The starting design was a 64-residue, three-helix minibinder against a DUF2148 domain-containing protein from the Terrabacteria group. Its first two helices lay against the target and supplied most of the interface.

Target sequence: MIYDERAIREAQALDIAQKMLVAARTAPKGKGVDVVECAVVDGDERETLACAMEAIGKERGHQFFLRDAGCVRRSQCVVLVGTRAKMQGLNCGYCGFPTCGQKPAEAPCEINAVDVGIALGSAVSRAQLYGVDTRIMFSAGTAAARLGLLGEEVGQVYAIPVSISSKSPFFDRG

Starting binder: RFAEAVRLVREAGSLKVAAGGLRMVEFAERRMERRGELDSPAARRRVERARRELEELIEEDARQ

The predicted pose of the binder on its target:
Amino acid sequence: MIYDERAIREAQALDIAQKMLVAARTAPKGKGVDVVECAVVDGDERETLACAMEAIGKERGHQFFLRDAGCVRRSQCVVLVGTRAKMQGLNCGYCGFPTCGQKPAEAPCEINAVDVGIALGSAVSRAQLYGVDTRIMFSAGTAAARLGLLGEEVGQVYAIPVSISSKSPFFDRG
Amino acid sequence: RFAEAVRLVREAGSLKVAAGGLRMVEFAERRMERRGELDSPAARRRVERARRELEELIEEDARQ
């Protein structure tokens, strides 16, 4: 078989994204209770994500959501990393409530947010080994959460679009 | 979340986006089922409603 590099970029990006998911899963977690959720969006589902981003951007008056939707459309795939509000039971107070028993069920657990941050960093670091371009996007993560993509209880989501090209689309302001 | 997903997808007005929305709901449903999150009858109804609405939207679009 002969594989045209231009024709197989989406498959290559998906393979790398799957390795990023391994990095996100194996990243250190604060208590060993692993509430991190991960997925990859490719193909036509990127358009659904981008349209959701545009609708949210118009609704909230956030123009950068529209720009970021364009980045998602130009990417080969999008890694998602998210978490749920479920408390860890450490009574650390970092969420701003003195104990976990005083935290409202829907308010985020700060330890879970830190675990997502570590997972995101591990995923981006893994991607660098393969020379792909990435950018952590709040906007695309918000759209994925609003779509319920990782499940109804996964309300805090960040996205990492992955691009294979000669020029990164994610740092070009124009 | 799923009612919001249907609204966002409906606003796009295209078969491609509606089909993508349906696949996303089906993915979320399978994930929730594996984790026991569909044991709640209310959660099951929300997911089923969203799926049905997206299927109807796709069916309407296919007739054009």
């Amino acid at each position: 078989m002969i594989y045209d590099e231009r024709a197989i970029r989406e498959a290559q990006a998906l393979d790398i994204a799957q390795k990023m998911l391994v990095a996100a899963r194996t990243a250190p977690k604060g208590k060993g209770v692993d509430v991190v959720e991960c997925a990859v969006v490719d193909g036509d589902e990127r358009e659904t994500l981008a349209c959701a981003m545009e609708a949210i951007g118009k609704e909230r008056g956030h123009q950068f959501f529209l720009r970021d939707a364009g980045c998602v459309r130009r990417s080969q795939c999008v890694v998602l990393v998210g978490t749920r509000a479920k408390m860890q039971g450490l009574n650390c107070g970092y969420c701003g409530f003195p104990t976990c028993g005083q935290k409202p069920a829907e308010a985020p657990c700060e330890i879970n947010a830190v675990d997502v941050g570590i997972a995101l960093g591990s995923a981006v670091s893994r991607a660098q080994l393969y020379g792909v371009d990435t950018r952590i996007m709040f906007s695309a993560g918000t759209a994925a959460a609003r779509l319920g993509l990782l499940g109804e209880e996964v309300g805090q989501v960040y996205a990492i679009p992955v691009s294979i090209s000669s020029k990164s689309p994610f740092f070009d302001r124009g | 979340r799923f009612a919001e997903a249907v609204r966002l997808v409906r606003e796009a007005g295209s078969l491609k986006v509606a089909a993508g929305g349906l696949r996303m709901v089906e993915f979320a449903e399978r994930r929730m089922e594996r984790r026991g999150e569909l044991d709640s009858p209310a959660a099951r109804r929300r997911v089923e409603r969203a799926r049905r609405e997206l299927e109807e939207l796709i069916e309407e679009d296919a007739r054009q």

The binder's Ala5, Val17, Met24 and Phe27 covered a largely nonpolar surface formed by target Ala39, Thr48, Cys51, Leu147 and Leu149. Salt bridges surrounded this patch. Binder Arg7, Lys16, Arg23 and Arg46 paired with target Glu59, Asp44, Glu45 and Glu152, respectively, and binder Arg31 and Arg35 shared target Glu37. With the charges reversed, binder Glu4 met target Arg146.

All structures and outcomes here were computed rather than measured, with each effect judged by comparing predicted interfaces. Each design was built on the best one so far, called the parent sequence.

## Design 1: E4D, R23N

The swaps E4D and R23N scored far below the starting design, and the binder could not be placed reliably. Asparagine is shorter than arginine and uncharged, so it could not have kept the salt bridge from helix 2 to target Glu45. That loss was a plausible cause, although the swaps were not tested separately.

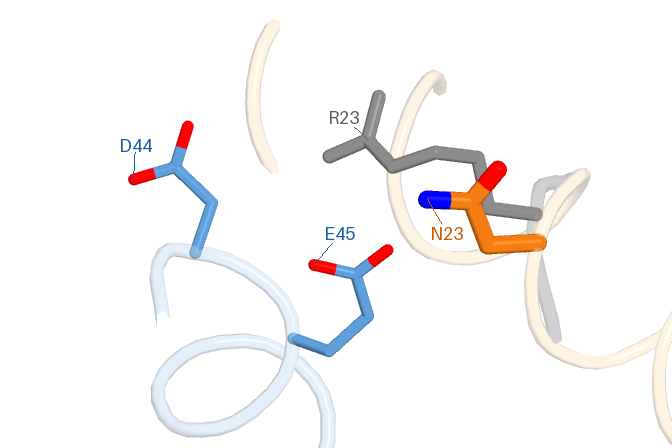
R23N laid onto the earlier design's pose, with the old side chain gray, the new one orange, and target Asp44 and Glu45 blue. Throughout, dashed lines are the polar contacts of just the one model drawn; only those that persist from model to model count as bonds in the text.

## Design 2: V17Y, M24N

V17Y with M24N was predicted to be severely damaging, leaving no dependable binding pose. Both original helix 2 residues had rested against target Thr48, with Val17 also reaching target Cys51 and Met24 reaching target Leu149. A bulky ring and a polar amide probably suited this close, nonpolar fit poorly.

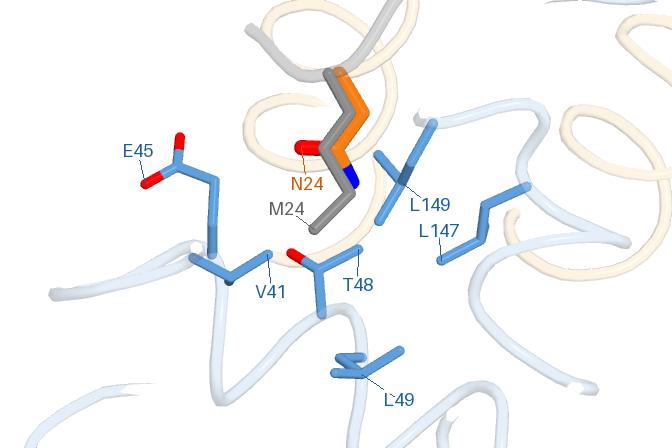
M24N among target Val41, Glu45, Thr48, Leu49, Leu147 and Leu149.

## Design 3: E4D, V9I, E53D

Together, E4D, V9I and E53D came out ahead in the prediction and were carried forward. In helix 1, the shorter Asp4 kept the salt bridge to target Arg146 while escaping the nearby negative charge of target Glu59. Binder Val9 had only grazed target Thr48, whereas the larger isoleucine settled against target Leu147. Position 53, in helix 3, made no lasting contact either way. Less repulsion and better packing may both have helped.

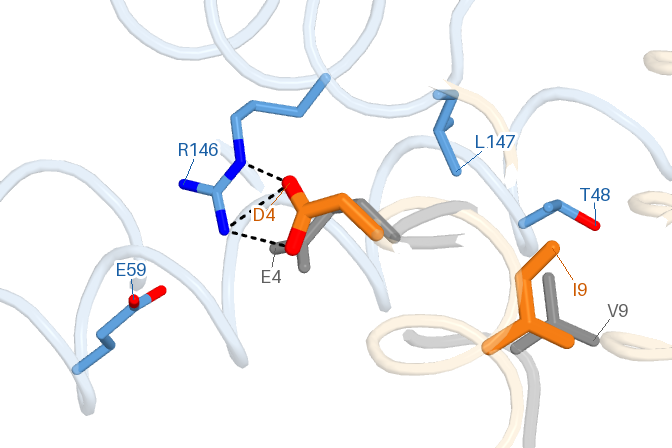
E4D and V9I with target Thr48, Glu59, Arg146 and Leu147.

## Design 4: D4E, M24L, R35Y

D4E, M24L and R35Y were expected to reduce affinity sharply. Restoring binder Glu4 brought back the repulsion from target Glu59. Binder Tyr35 gave up the salt bridge to target Glu37 and found no new partner, while Leu24 kept methionine's target neighbours. The electrostatic changes offered one explanation, but nearby contacts also shifted: binder Arg31 moved its hydrogen bond from the backbone of target Cys38 to that of Leu150.

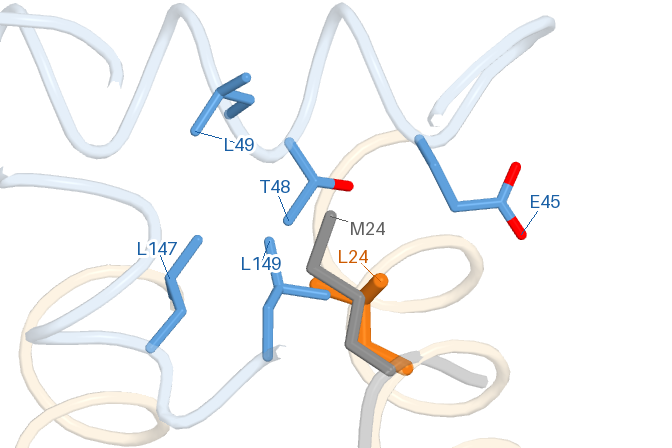
M24L with target Glu45, Thr48, Leu49, Leu147 and Leu149.

## Design 5: D4M, K16R, M24K

The design carrying D4M, K16R and M24K fell far behind in the prediction, with no convincing complex. Methionine at binder position 4 removed the charge that paired with target Arg146, and lysine at 24 brought a charge to the greasy surface around target Leu149. Either seemed a likelier culprit than K16R, which preserved the positive charge facing target Asp44.

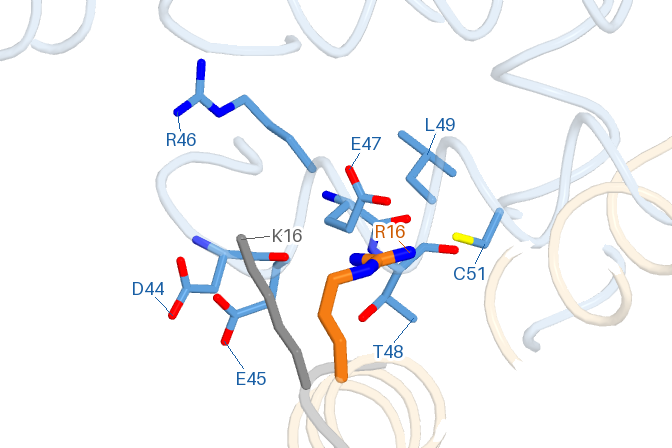
K16R laid onto the earlier design's pose, near target Asp44, Glu47 and Thr48.

## Design 6: M24L, V25I

M24L and V25I scored below the parent sequence. Binder Leu24 still met target Thr48 and Leu149 but no longer reached Glu45, and binder Ile25 only brushed target Leu147. Farther along helix 2, Met32 lost target Gly151 and Glu152, while binder Arg31 again bonded to the target's Leu150 backbone. The new side chains may have seated the helix less well.

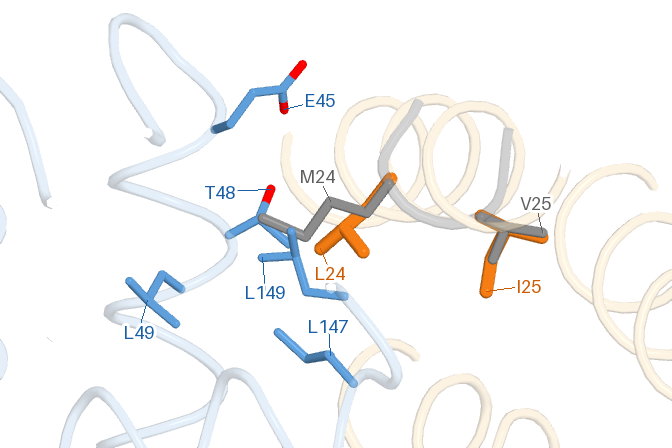
M24L and V25I beside target Glu45, Thr48, Leu147 and Leu149.

## Design 7: F2L, M24Y, R35L

Combining F2L, M24Y and R35L was predicted to be highly damaging, and no trustworthy pose emerged. The binder lost an aromatic ring that had lain against target Gly148 and Glu152, along with a charge that had paired with target Glu37. A rigid tyrosine may also have been too large for the space that flexible Met24 filled.

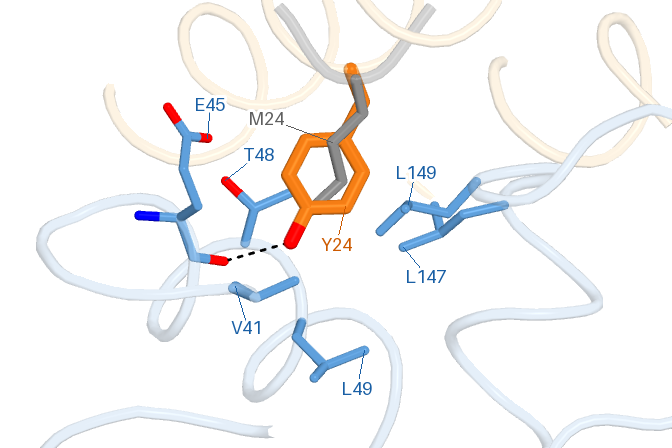
M24Y among target Val41, Glu45, Thr48, Leu147 and Leu149.

## Design 8: A3E, D4E, G20S

A3E, D4E and G20S were predicted to be tolerated, but brought no gain and were not kept. In helix 2, Ser20 added a hydrogen bond to target Thr48 and touched target Asp44 and Glu45. However, binder Glu4 again approached target Glu59, and binder Val17 lost target Cys51. Binder Glu3 stayed out of contact. The gains and losses may have cancelled.

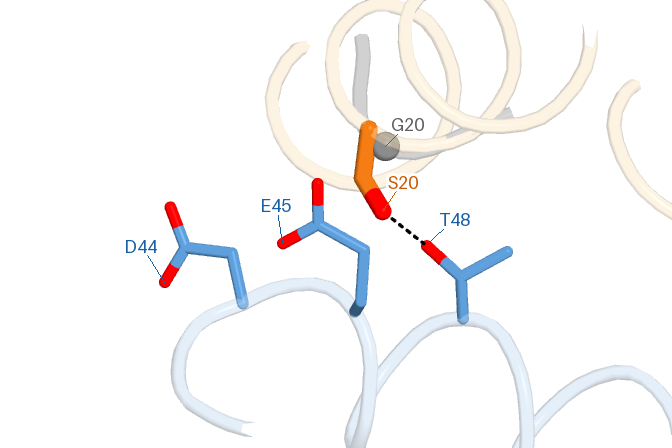
G20S next to target Asp44, Glu45 and Thr48.

## Design 9: D4E, G20S, M24A

With D4E, G20S and M24A, the binder scored far below the parent sequence and its placement became uncertain. The first two swaps had been tolerated in design 8, which pointed to M24A. Alanine's lone methyl group probably left a gap over target Thr48 and Leu149.

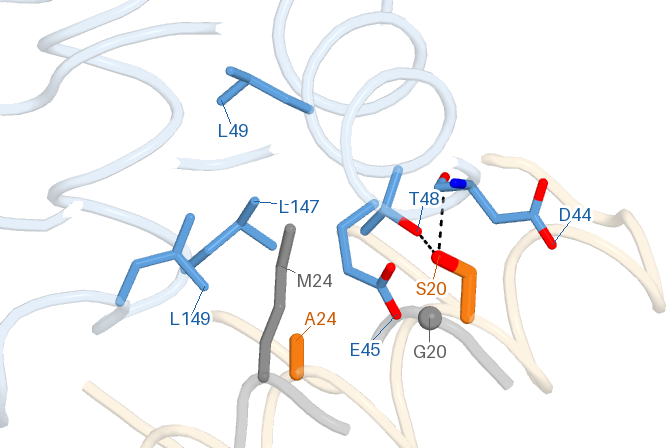
M24A and G20S with target Asp44, Glu45, Thr48 and Leu149.

## Design 10: V25I, E26Q

V25I and E26Q came out about level with the parent sequence, which was retained. Neither helix 2 position had engaged the target, and afterwards Ile25 made only glancing contact with target Leu147. This suggested that V25I alone was unlikely to explain the setback in design 6.

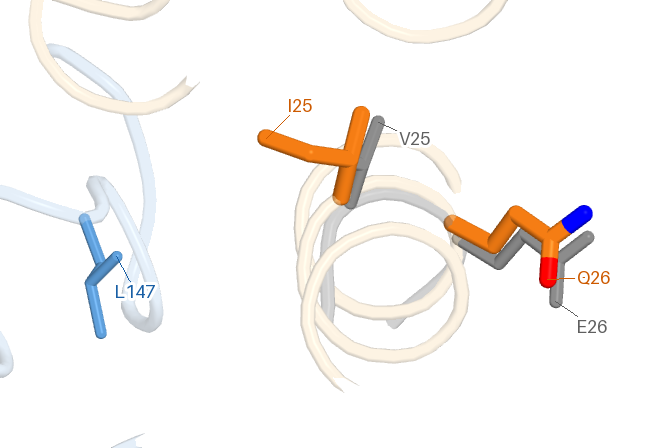
V25I and E26Q with target Leu147.

## Design 11: D4E, F27Y

The pair D4E and F27Y was expected to reduce affinity greatly. Binder Phe27 had covered target Ala39 and Leu149, but tyrosine kept only Ala39, perhaps because its hydroxyl was hard to accommodate on that nonpolar surface. Binder Glu4 retained the salt bridge to target Arg146. F27Y was the stronger suspect, though it was never tested alone.

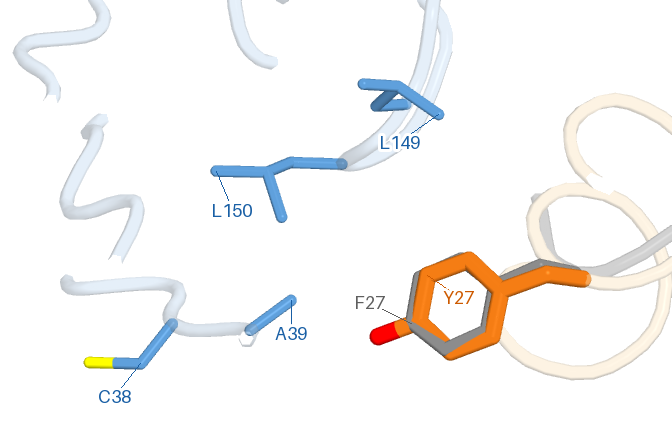
F27Y beside target Cys38, Ala39, Leu149 and Leu150.

## Design 12: A3E, V25L, E37Q

A3E, V25L and E37Q left predicted affinity essentially unchanged and were not adopted. Binder positions 3 and 25 remained clear of the target. In the loop after helix 2, the swap to Gln37 gave up a salt bridge to target Arg84 but turned repulsion from target Glu153 into a hydrogen bond, apparently an even trade.

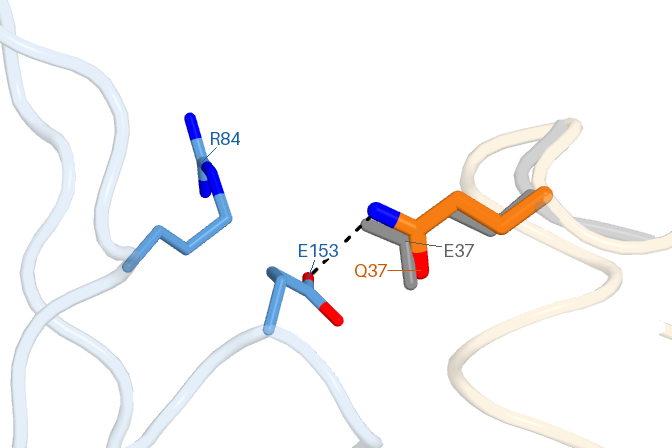
Binder swap E37Q with target Arg84 and Glu153.

## Design 13: M24L, R31S

M24L with R31S was predicted to be advantageous, and both swaps entered the parent sequence. Binder Leu24 kept contact with target Glu45, Thr48 and Leu149. Serine gave up all of binder Arg31's contacts, including the salt bridge to target Glu37, but binder Arg35 gained a hydrogen bond to the target's Leu150 backbone.

Leu24 had appeared in two losing designs, both retaining Arg31, so its effect may have depended on its neighbours. Removing one of two arginines a helical turn apart could have let the other settle better.

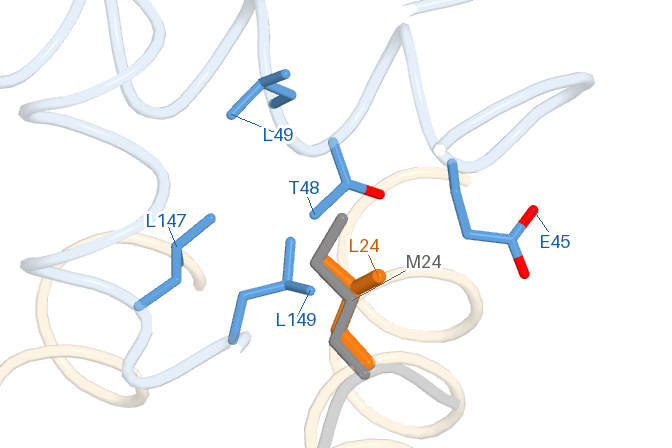
M24L against target Glu45, Thr48, Leu49, Leu147 and Leu149.

## Design 14: E29K, S40D, I58V

E29K, S40D and I58V were expected to enhance affinity and were carried forward. They lay in helix 2, the following loop and helix 3, and none made a lasting target contact before or after. Elsewhere, binder Arg1 traded contact with target Glu152 for a hydrogen bond to the target's Val154 backbone. The contacts did not clearly explain the gain.

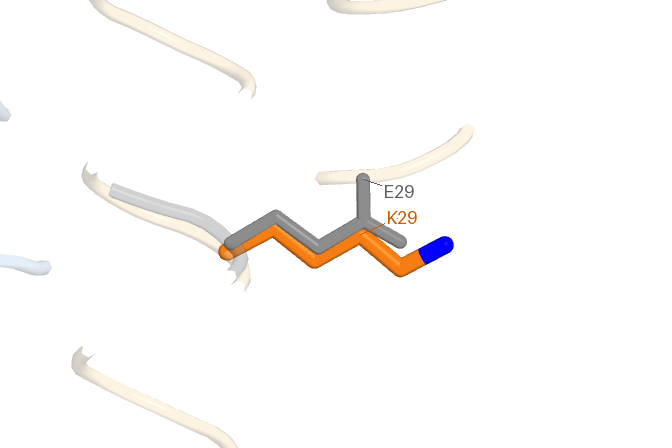
E29K, with no target residue close enough to be drawn.

## Design 15: A5V, A28N, R46I

A5V, A28N and R46I came out far behind in the prediction, without a credible pose. Isoleucine could not reproduce the salt bridge from helix 3 to target Glu152. Binder Ala5 had sat against target Leu147, and binder Ala28 had skimmed target Gly148, Leu149 and Gly151, so larger residues may have crowded either site.

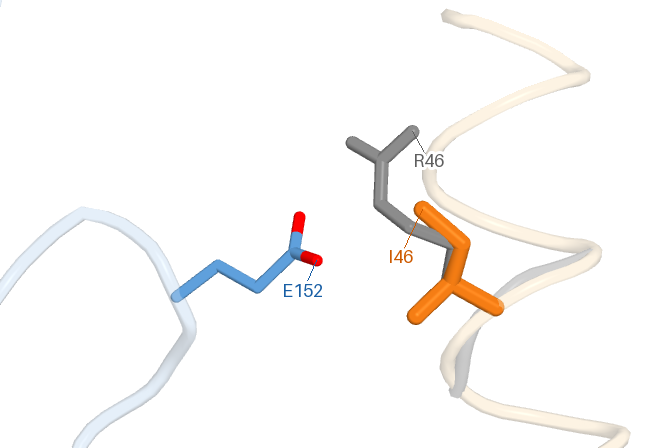
R46I laid onto the earlier design's pose, with target Glu152.

## Design 16: G20Y, R46Y

G20Y and R46Y scored far below the parent sequence, and the binding arrangement was again unresolved. Binder Gly20 had lain close to target Glu45 and Thr48, in a space that accepted serine but probably could not hold tyrosine. R46Y also removed the charge facing target Glu152.

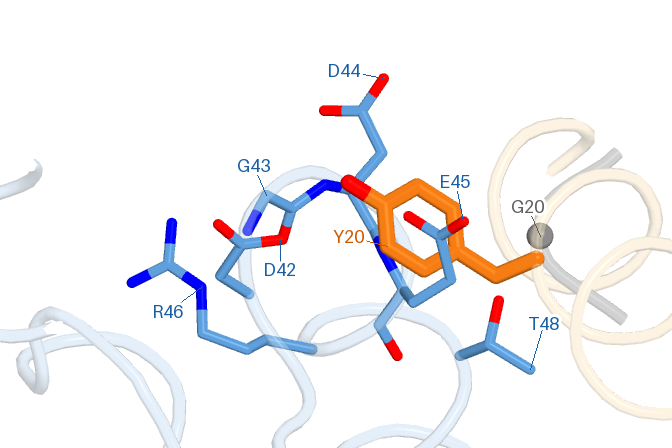
G20Y laid onto the earlier design's pose, near target Asp44, Glu45 and Thr48.

## Design 17: A19Q, E55Q, E59A

The binder swaps A19Q, E55Q and E59A were predicted to be neutral, so the parent sequence stood. None of these positions, one in helix 2 and two in helix 3, engaged the target with either side chain, which fitted the lack of effect.

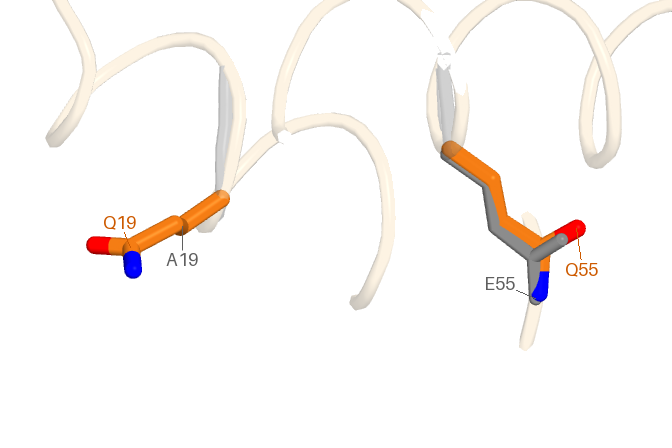
A19Q and E55Q, with no target residue near enough to be drawn.

## The resulting binder

Design 14 was the best overall and scored far above the start. It carried E4D, V9I, M24L, E29K, R31S, S40D, E53D and I58V, and its interface was predicted with confidence.

Final binder: RFADAVRLIREAGSLKVAAGGLRLVEFAKRSMERRGELDDPAARRRVERARRDLEELVEEDARQ

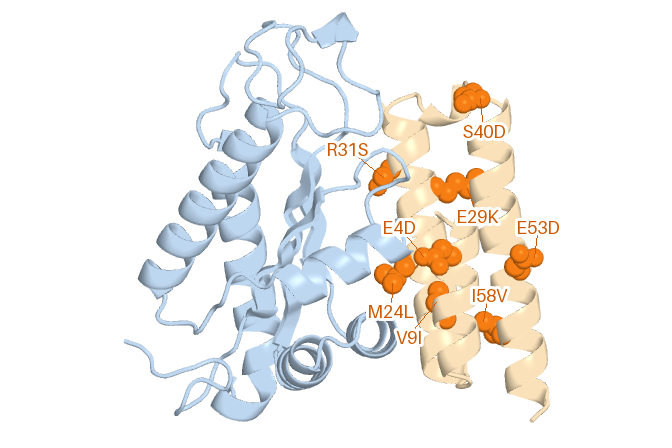
The whole final complex, with the target pale blue, the binder pale orange and the side chains that differ from the start as orange spheres.

The predictions favored a nonpolar centre: binder Ala5 and Ile9 against target Leu147, binder Val17 against target Thr48 and Cys51, and binder Phe27 across target Ala39 and Leu149. Binder position 24 called for a medium-sized hydrophobic side chain, either methionine or, alongside Ser31, leucine. Every design with a tiny, polar, charged or aromatic residue there fared far worse, although each also carried other swaps.

Around that centre, the predictions favored complementary charges. Binder Arg7, Lys16, Arg23, Arg35 and Arg46 faced acidic target residues, and the short Asp4 reached target Arg146 without approaching target Glu59. Not every salt bridge was needed, since those from binder positions 31 and 37 were given up without a net penalty.

Designs that removed the binder's charge at 23, 35 or 46, enlarged Ala5 and Ala28, or put tyrosine at 17, 20 or 27 all fell far behind. None of those swaps was isolated, but the predictions favored avoiding them. Binder positions 3, 19, 25, 26, 55 and 59 appeared to offer the most freedom.